Mutating a Minibinder Against a Vibrionales DNA-Binding Protein

The target is a DNA-binding protein from Vibrionales, possibly a single domain of it.

Target sequence: MSTISPVIPAPFVTYEEYSRVSGLPVGTIKDYVAQGKIVVKKKDRTKGRAFVNMVAMHELAAREAKELLG

Starting binder sequence: SNEDDFNLALFMHLFYIFQQNGPSPEVILAAAAMLSKMSKKAVKKAKKVVSKKSKKERKNFKKFLKKAKKEEKKLKKAAQ

The predicted pose of the binder on its target:
């Protein structure tokens, strides 16, 4: 009840769109995905286009704030 | 490639949400938390990224940053 999630217009975005939002180059985004820092949509197959999970990234940002506030 | 770039990405994500949903206490508080972790270099990079955006987006970023800095100040004062 306590928190209403924001409206996220596009819950999954391409690396190119996330690059526009974040200001990071696509290469850096790929590095962070490999490190597990940027959450991507789970793939059903090894092939297929990767998408950044914007909902999960928002939850990460909120968690960082919660950790600081204790 | 470093911690500054990741903190920048999260800060810019919160700005994106701010633009879509307007100022909410949750988003501003999270932005303040990210700002407290960011170096001066990272903040300058955020301003540089935004400098290439539309006039409306630049105006919105100034508002977002001002609110985040004000909230950061409150958090630091409360921690004393």
């Amino acid at each position: 009840m306590s928190t209403i999630s924001p409206v996220i217009p596009a819950p999954f975005v391409t690396y190119e769109e996330y690059s526009r939002v974040s200001g990071l180059p696509v290469g850096t985004i790929k590095d962070y995905v490999a490190q597990g820092k940027i959450v991507v949509k789970k793939k059903d197959r090894t092939k297929g286009r990767a998408f950044v999970n914007m909902v999960a990234m928002h939850e990460l940002a909120a968690r960082e704030a919660k950790e600081l506030l204790g | 490639s470093n911690e500054d770039d990741f903190n920048l990405a999260l800060f810019m994500h919160l700005f994106y949400i701010f633009q879509q949903n307007g100022p909410s206490p949750e988003v501003i508080l999270a932005a303040a938390a990210m700002l407290s972790k960011m170096s001066k270099k990272a903040v300058k990079k955020a301003k540089k990224v935004v400098s290439k955006k539309s006039k409306k987006e630049r105006k919105n970023f100034k508002k977002f940053l001002k609110k985040a800095k004000k909230e950061e100040k409150k958090l630091k004062k409360a921690a004393q």

Every structure described here, and every gain, loss or lack of change in binding, is computed rather than measured.

Step 1 mutates binder His13 to Glu. For this variant, we would expect much weaker binding than for the parent, meaning the best design so far. His13, in the first helix, lies against target Met54, Met57 and His58 and hydrogen bonds to His58. Glutamate keeps the methionine contacts but loses His58, and its charge is probably ill suited to such nonpolar neighbors.

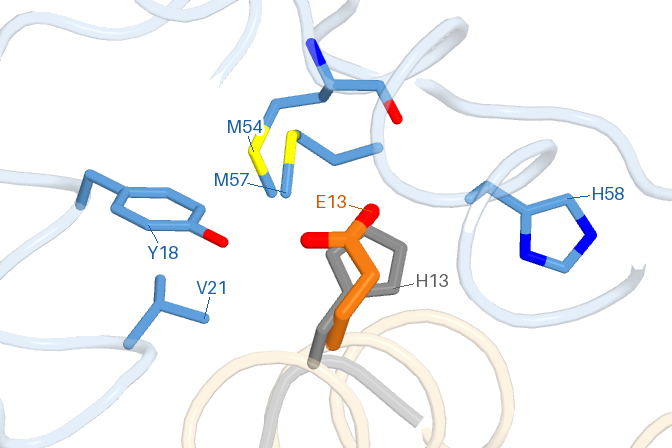
Binder His13 to Glu, with the old side chain in gray, the new one in orange, and target residues including Met54, Met57 and His58 in blue. Throughout, dashed lines are the polar contacts of just the one model drawn; the discussion ignores those that don't recur across predictions.

Step 2 changes binder Ile17 to Pro. With proline present, the binder's hold is predicted to loosen greatly. Isoleucine rests on target Pro6 and His58, whereas the mutant cannot be placed reliably on the target. Proline lacks a backbone amide hydrogen and may disrupt the first helix.

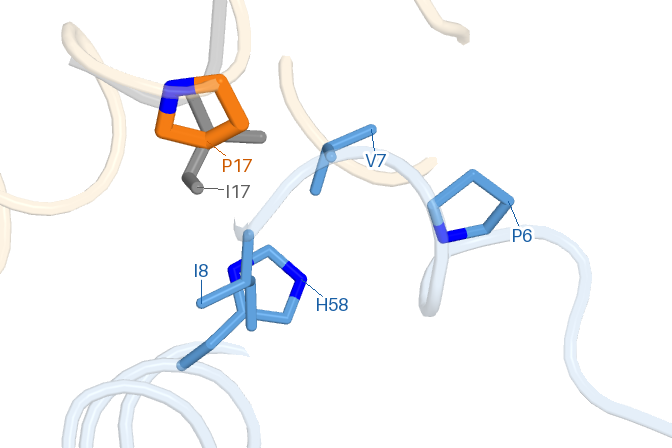
Binder Ile17 to Pro, with target Pro6, Val7, Ile8 and His58.

Step 3 changes binder Asn21 to Val, and the computed effect on binding is unfavorable. Near the end of the first helix, asparagine contacts target Pro6 and Val7 and hydrogen bonds to the Val7 backbone. Valine's side chain cannot make that bond and only grazes Val7. Binder Ile17 also loses its contact with target Pro6.

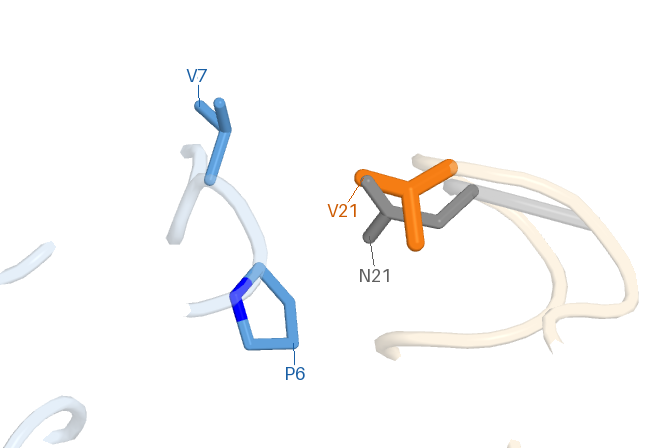
Binder Asn21 to Val, with target Pro6 and Val7.

Step 4 mutates binder Ile17 to Leu, for which we would expect far weaker binding than the parent's. No dependable bound structure emerges to compare with isoleucine's fit against target Pro6 and His58. The two side chains are isomers, which suggests that shape matters here.

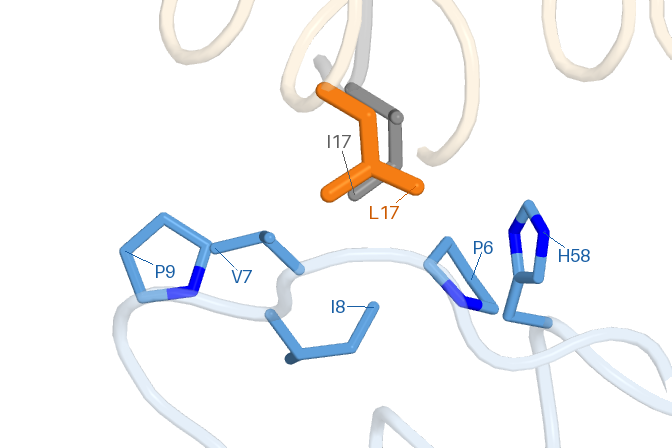
Binder Ile17 to Leu, with target Pro6 through Pro9 and His58.

Step 5 combines Gln20 to Leu, Asn21 to Gly and Ala42 to Val in the binder. With these present, the modelled hold loosens sharply. In the parent, Gln20 meets target Pro9, Asn21 bonds to target Val7, and Ala42 in the third helix has no lasting target contact. The mutant's placement is uncertain. Losing the asparagine's bond may contribute, but the mutations cannot be judged separately.

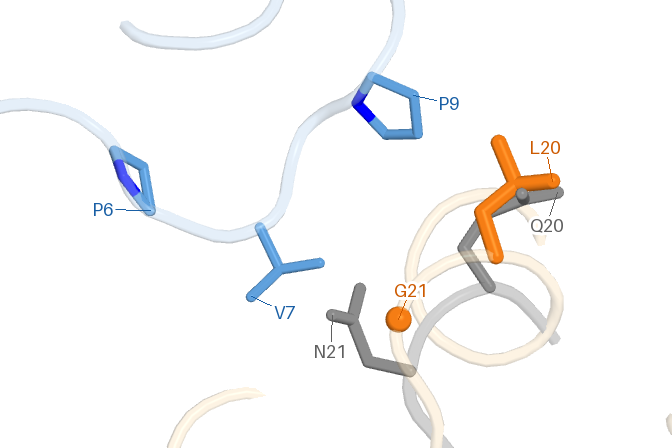
Binder Gln20 to Leu and Asn21 to Gly, with target Pro6, Val7 and Pro9.

Step 6 changes binder Ser1 to Asp, and the predicted effect is unfavorable. Neither residue engages the target steadily from this terminal position. Farther along, binder Ile17 loses target Pro6, but the local contacts offer no explanation.

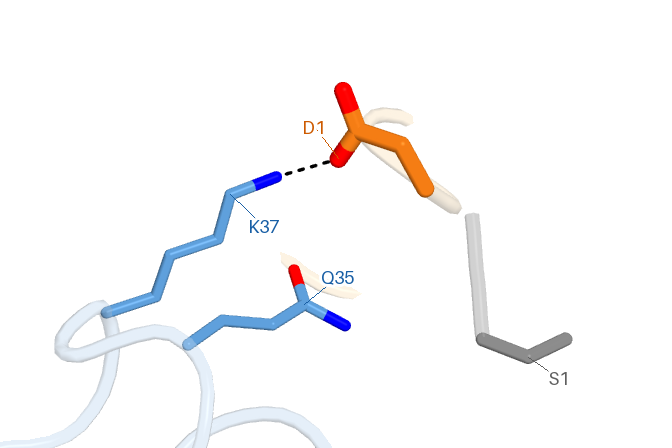
Binder Ser1 to Asp, with the old binder superimposed on the new pose and target Gln35 and Lys37 drawn.

Step 7 combines Leu14 to Phe, Met34 to Ile and Lys53 to Phe in the binder. We would expect this variant to bind much more strongly than the parent. In the first helix, Phe14 keeps leucine's contact with target Ala61 and adds Ala65. In the second, position 34 shifts from target Glu64 to Ala65. In a loop, Phe53 lies against target Arg20, where lysine had hydrogen bonded to the backbone.

Elsewhere, binder His13 trades target Met54 for Ala61, and binder Lys37 loses its salt bridge to target Glu64. Small alanines leave room on a helix surface for larger nonpolar partners, so better packing may outweigh these losses, though no single mutation can be credited. All three are carried forward in the new parent.

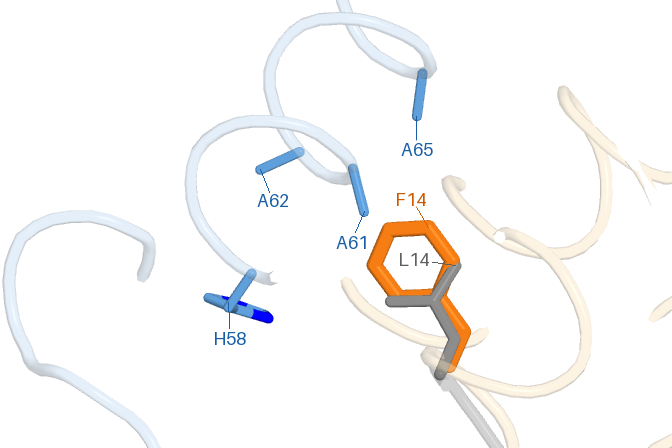
Binder Leu14 to Phe, with target His58, Ala61, Ala62 and Ala65.

Step 8 introduces Ser24 to Leu, Glu26 to Tyr and Ala33 to Tyr into the binder. With them, its hold is predicted to loosen greatly. Loop position 24 stays off the target. In the second helix, position 26 exchanges target Met1 for packing and a hydrogen bond with His58. Binder Ala33 had fitted against target Ala65, Leu68 and Leu69, but tyrosine reaches only Leu69, and binder Phe6 loses target Leu60. The tyrosines may be too bulky for this part of the interface.

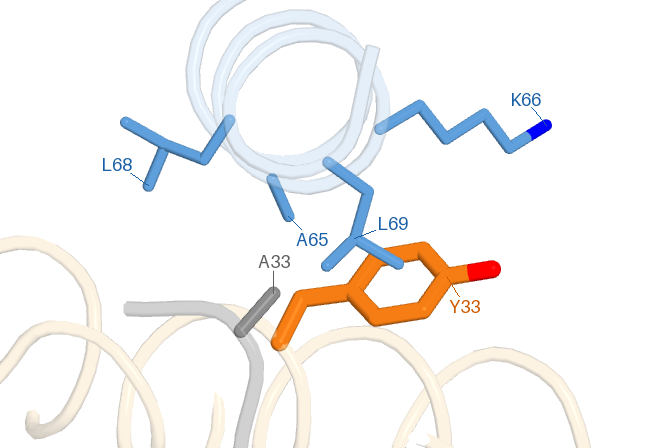
Binder Ala33 to Tyr, with target Ala65, Lys66, Leu68 and Leu69.

Step 9 combines Ile17 to Leu, Asn21 to Gln and Glu57 to Gln in the binder, with a strongly unfavorable computed effect. Leu17 retains target Pro6 and His58, but the longer Gln21 touches only Pro6 and misses the Val7 backbone. In the fourth helix, neutral Gln57 gives up a salt bridge to target Arg20, and binder Glu26 also loses target Met1. The lost polar bonds plausibly add to any cost of leucine.

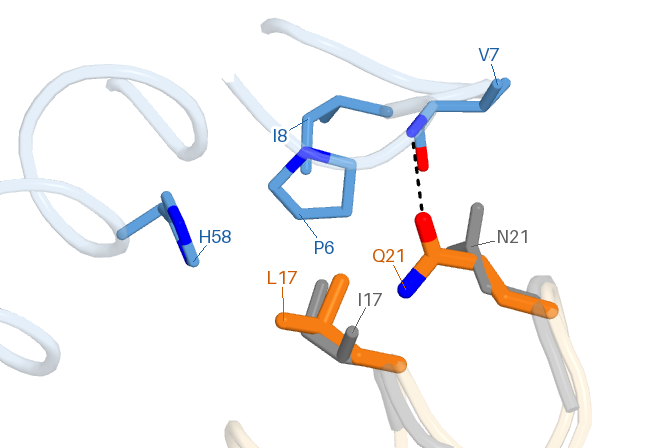
Binder Ile17 to Leu and Asn21 to Gln, with target Pro6, Val7, Ile8 and His58.

Step 10 mutates binder Phe53 to Tyr, for which we would expect binding on par with the parent's. Packing against target Arg20 gives way to a hydrogen bond with its backbone, while binder Glu26 loses target Met1. The exchange appears roughly even, and phenylalanine stays.

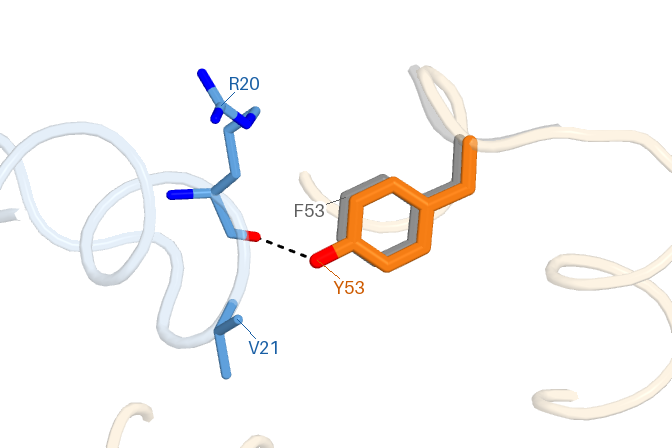
Binder Phe53 to Tyr, with target Arg20 and Val21.

Step 11 changes binder Glu26 to Pro. With proline here, the predicted hold stays about the same. Contact with target Met1 is replaced by a light touch on Thr3, suggesting that the Met1 contact matters little. Proline is often tolerated near the start of a helix, as it is placed here. The parent is kept.

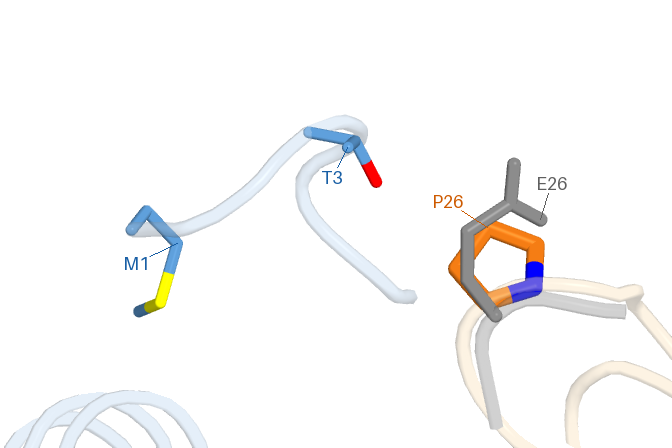
Binder Glu26 to Pro, with target Met1 and Thr3.

Step 12 combines Ile17 to Leu, Ser24 to Lys and Lys45 to Gln in the binder, and the modelled effect is strongly unfavorable. Leu17 keeps target Pro6 but loses His58, position 24 still makes no steady contact, and position 45 stops brushing target Gly23. Binder His13 loses target Met57, and binder Glu26 moves from target Met1 to Ile4. A poorer seating of the first helix is one possible cause.

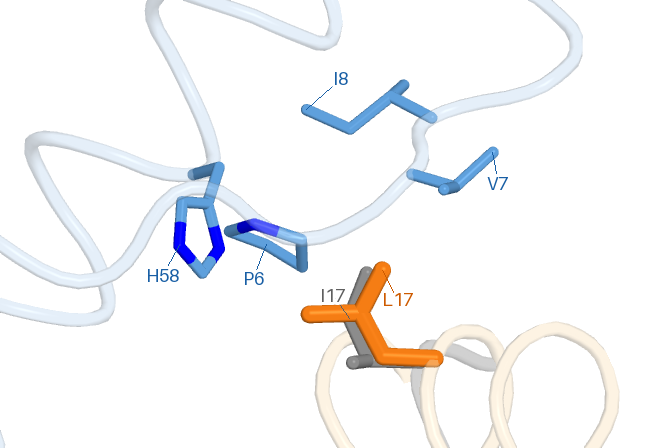
Binder Ile17 to Leu, with target Pro6, Val7, Ile8 and His58.

Step 13 mutates binder Met12 to Trp, for which we would expect much weaker binding than the parent's. Methionine, on the first helix, lies against target Ser22, but the mutant has no trustworthy bound arrangement. A large, rigid indole may not fit where a flexible chain does.

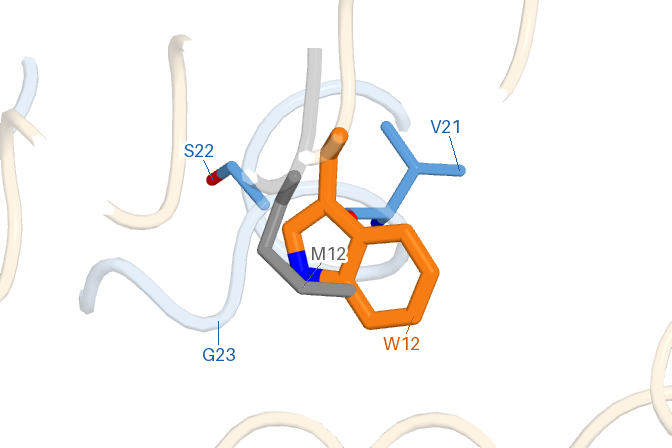
Binder Met12 to Trp, with target Val21, Ser22 and Gly23.

Step 14 changes binder Ile34 to Lys. With lysine present, the hold is predicted to loosen sharply. Isoleucine covers target Ala65, and placing a charge on that nonpolar patch is probably costly, although the mutant complex is too uncertain to show new contacts.

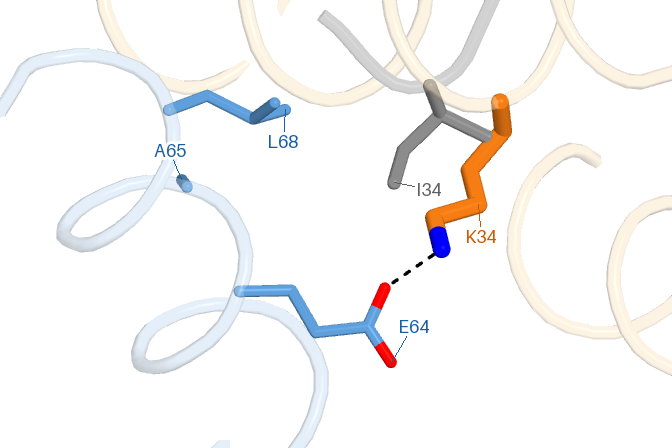
Binder Ile34 to Lys, with target Glu64, Ala65 and Leu68.

Step 15 combines Leu8 to Val, Asn21 to Ser and Leu29 to Lys in the binder, and the computed effect is unfavorable. Leu8 skims target Ser22 and Gly23, valine skims only Ser22, and position 29 keeps target Leu69. The shorter Ser21 loses target Pro6 and the bond to Val7, which it now only grazes. Binder Asp5 also loses target Leu24 and Tyr32, and binder Phe6 loses its backbone hydrogen bond to Tyr32. Both ends of the first helix thus seem less well anchored.

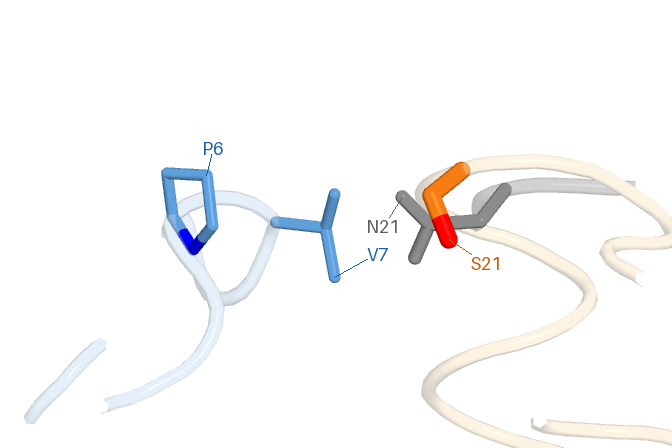
Binder Asn21 to Ser, with target Pro6 and Val7.

Step 16 introduces Met12 to Ile, Lys45 to His and Leu75 to Phe into the binder. We would expect far weaker binding than the parent's. Position 12 leaves target Ser22 for a faint contact with Val21, while position 45 still brushes target Gly23 and position 75 still meets target Leu69. Binder Phe6 loses its bond to target Tyr32, and binder Glu26 loses target Met1. Branched isoleucine may fit poorly at position 12, but its effect is not isolated.

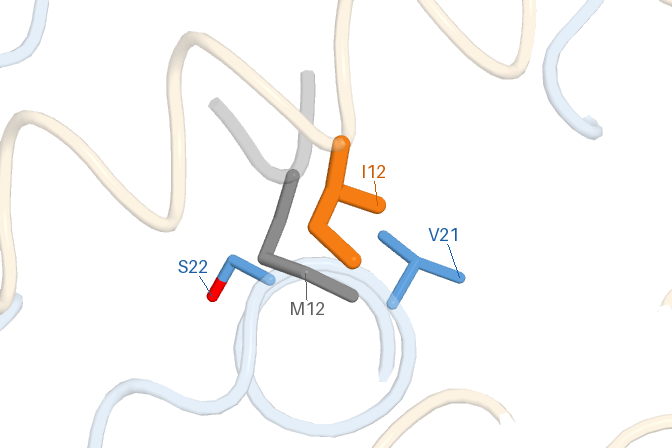
Binder Met12 to Ile, with target Val21 and Ser22.

Step 17 makes the binder mutation Ile17 to Leu alone in the current parent, and the predicted effect is unfavorable. Packing against target Pro6 and His58 gives way to glancing contacts with Val7, Ile8 and His58. Binder His13 loses target Met57, and binder Glu26 loses target Met1. As in step 4, isoleucine's shape appears to suit the site better.

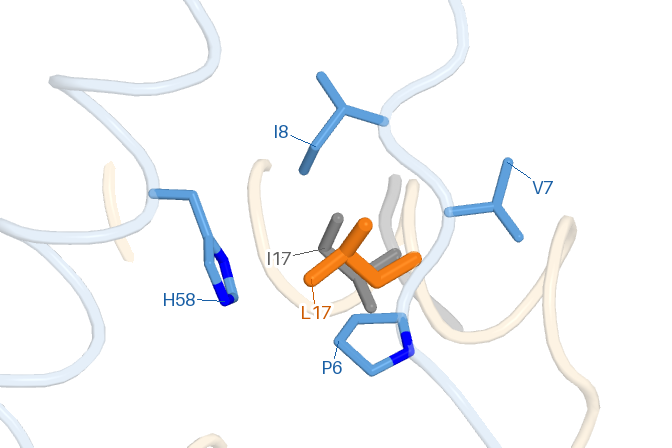
Binder Ile17 to Leu, with target Pro6, Val7, Ile8 and His58.

Step 18 changes binder Ala9 to Met. With methionine present, the hold is predicted to tighten. From the first helix, alanine reaches only target Leu24, whereas methionine also reaches Tyr18, Tyr32, Ile38 and Met57. The long, flexible side chain seems to fill a hydrophobic pocket, outweighing binder Asp5's lost contact with target Tyr32. The mutation is kept.

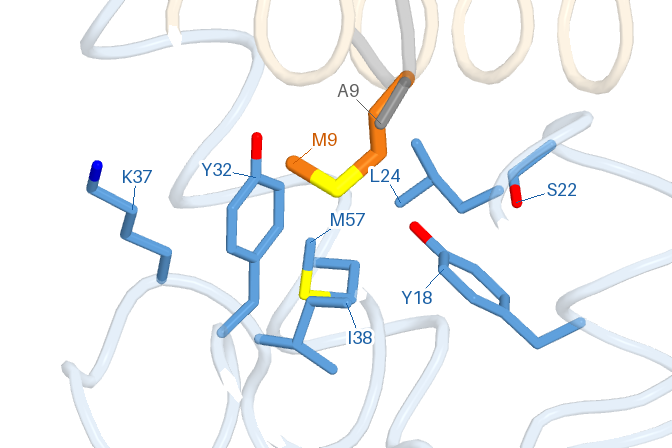
Binder Ala9 to Met, with target residues including Tyr18, Leu24, Tyr32, Ile38 and Met57.

The best design overall carries Ala9 to Met, Leu14 to Phe, Met34 to Ile and Lys53 to Phe. Its interface is modelled with confidence, and it is predicted to bind far better than the starting design.

Final binder sequence: SNEDDFNLMLFMHFFYIFQQNGPSPEVILAAAAILSKMSKKAVKKAKKVVSKFSKKERKNFKKFLKKAKKEEKKLKKAAQ

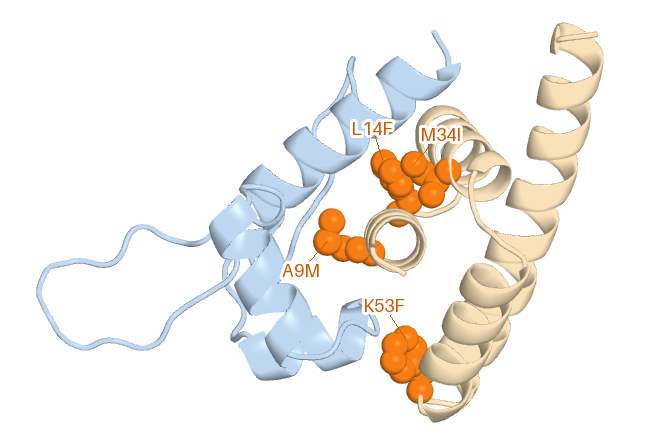
The final complex, with the target in pale blue, the binder in pale orange, and side chains that differ from the start as orange spheres.

The predictions favor a binder whose first helix carries most of the interface. That helix does best with a long nonpolar Met9 among target Tyr18, Leu24, Tyr32, Ile38 and Met57, with His13 hydrogen bonded to target His58, with Ile17 against target Pro6 and His58, and with Asn21 bonded to the backbone of target Val7. Flexible Met12 suits the surface at target Ser22. Nonpolar Phe14 and Ile34 over the target's Ala61 and Ala65 patch are favored as a group with Phe53 beside target Arg20, where tyrosine does about as well. Binder position 26 tolerates proline.

The predictions disfavor glutamate at binder position 13, lysine at 34, proline or even leucine at 17, tryptophan at 12, aspartate at 1, and replacements at 21 that give up the bond to the target backbone. Bulk at position 33 is also suspect, though it appears only alongside other mutations.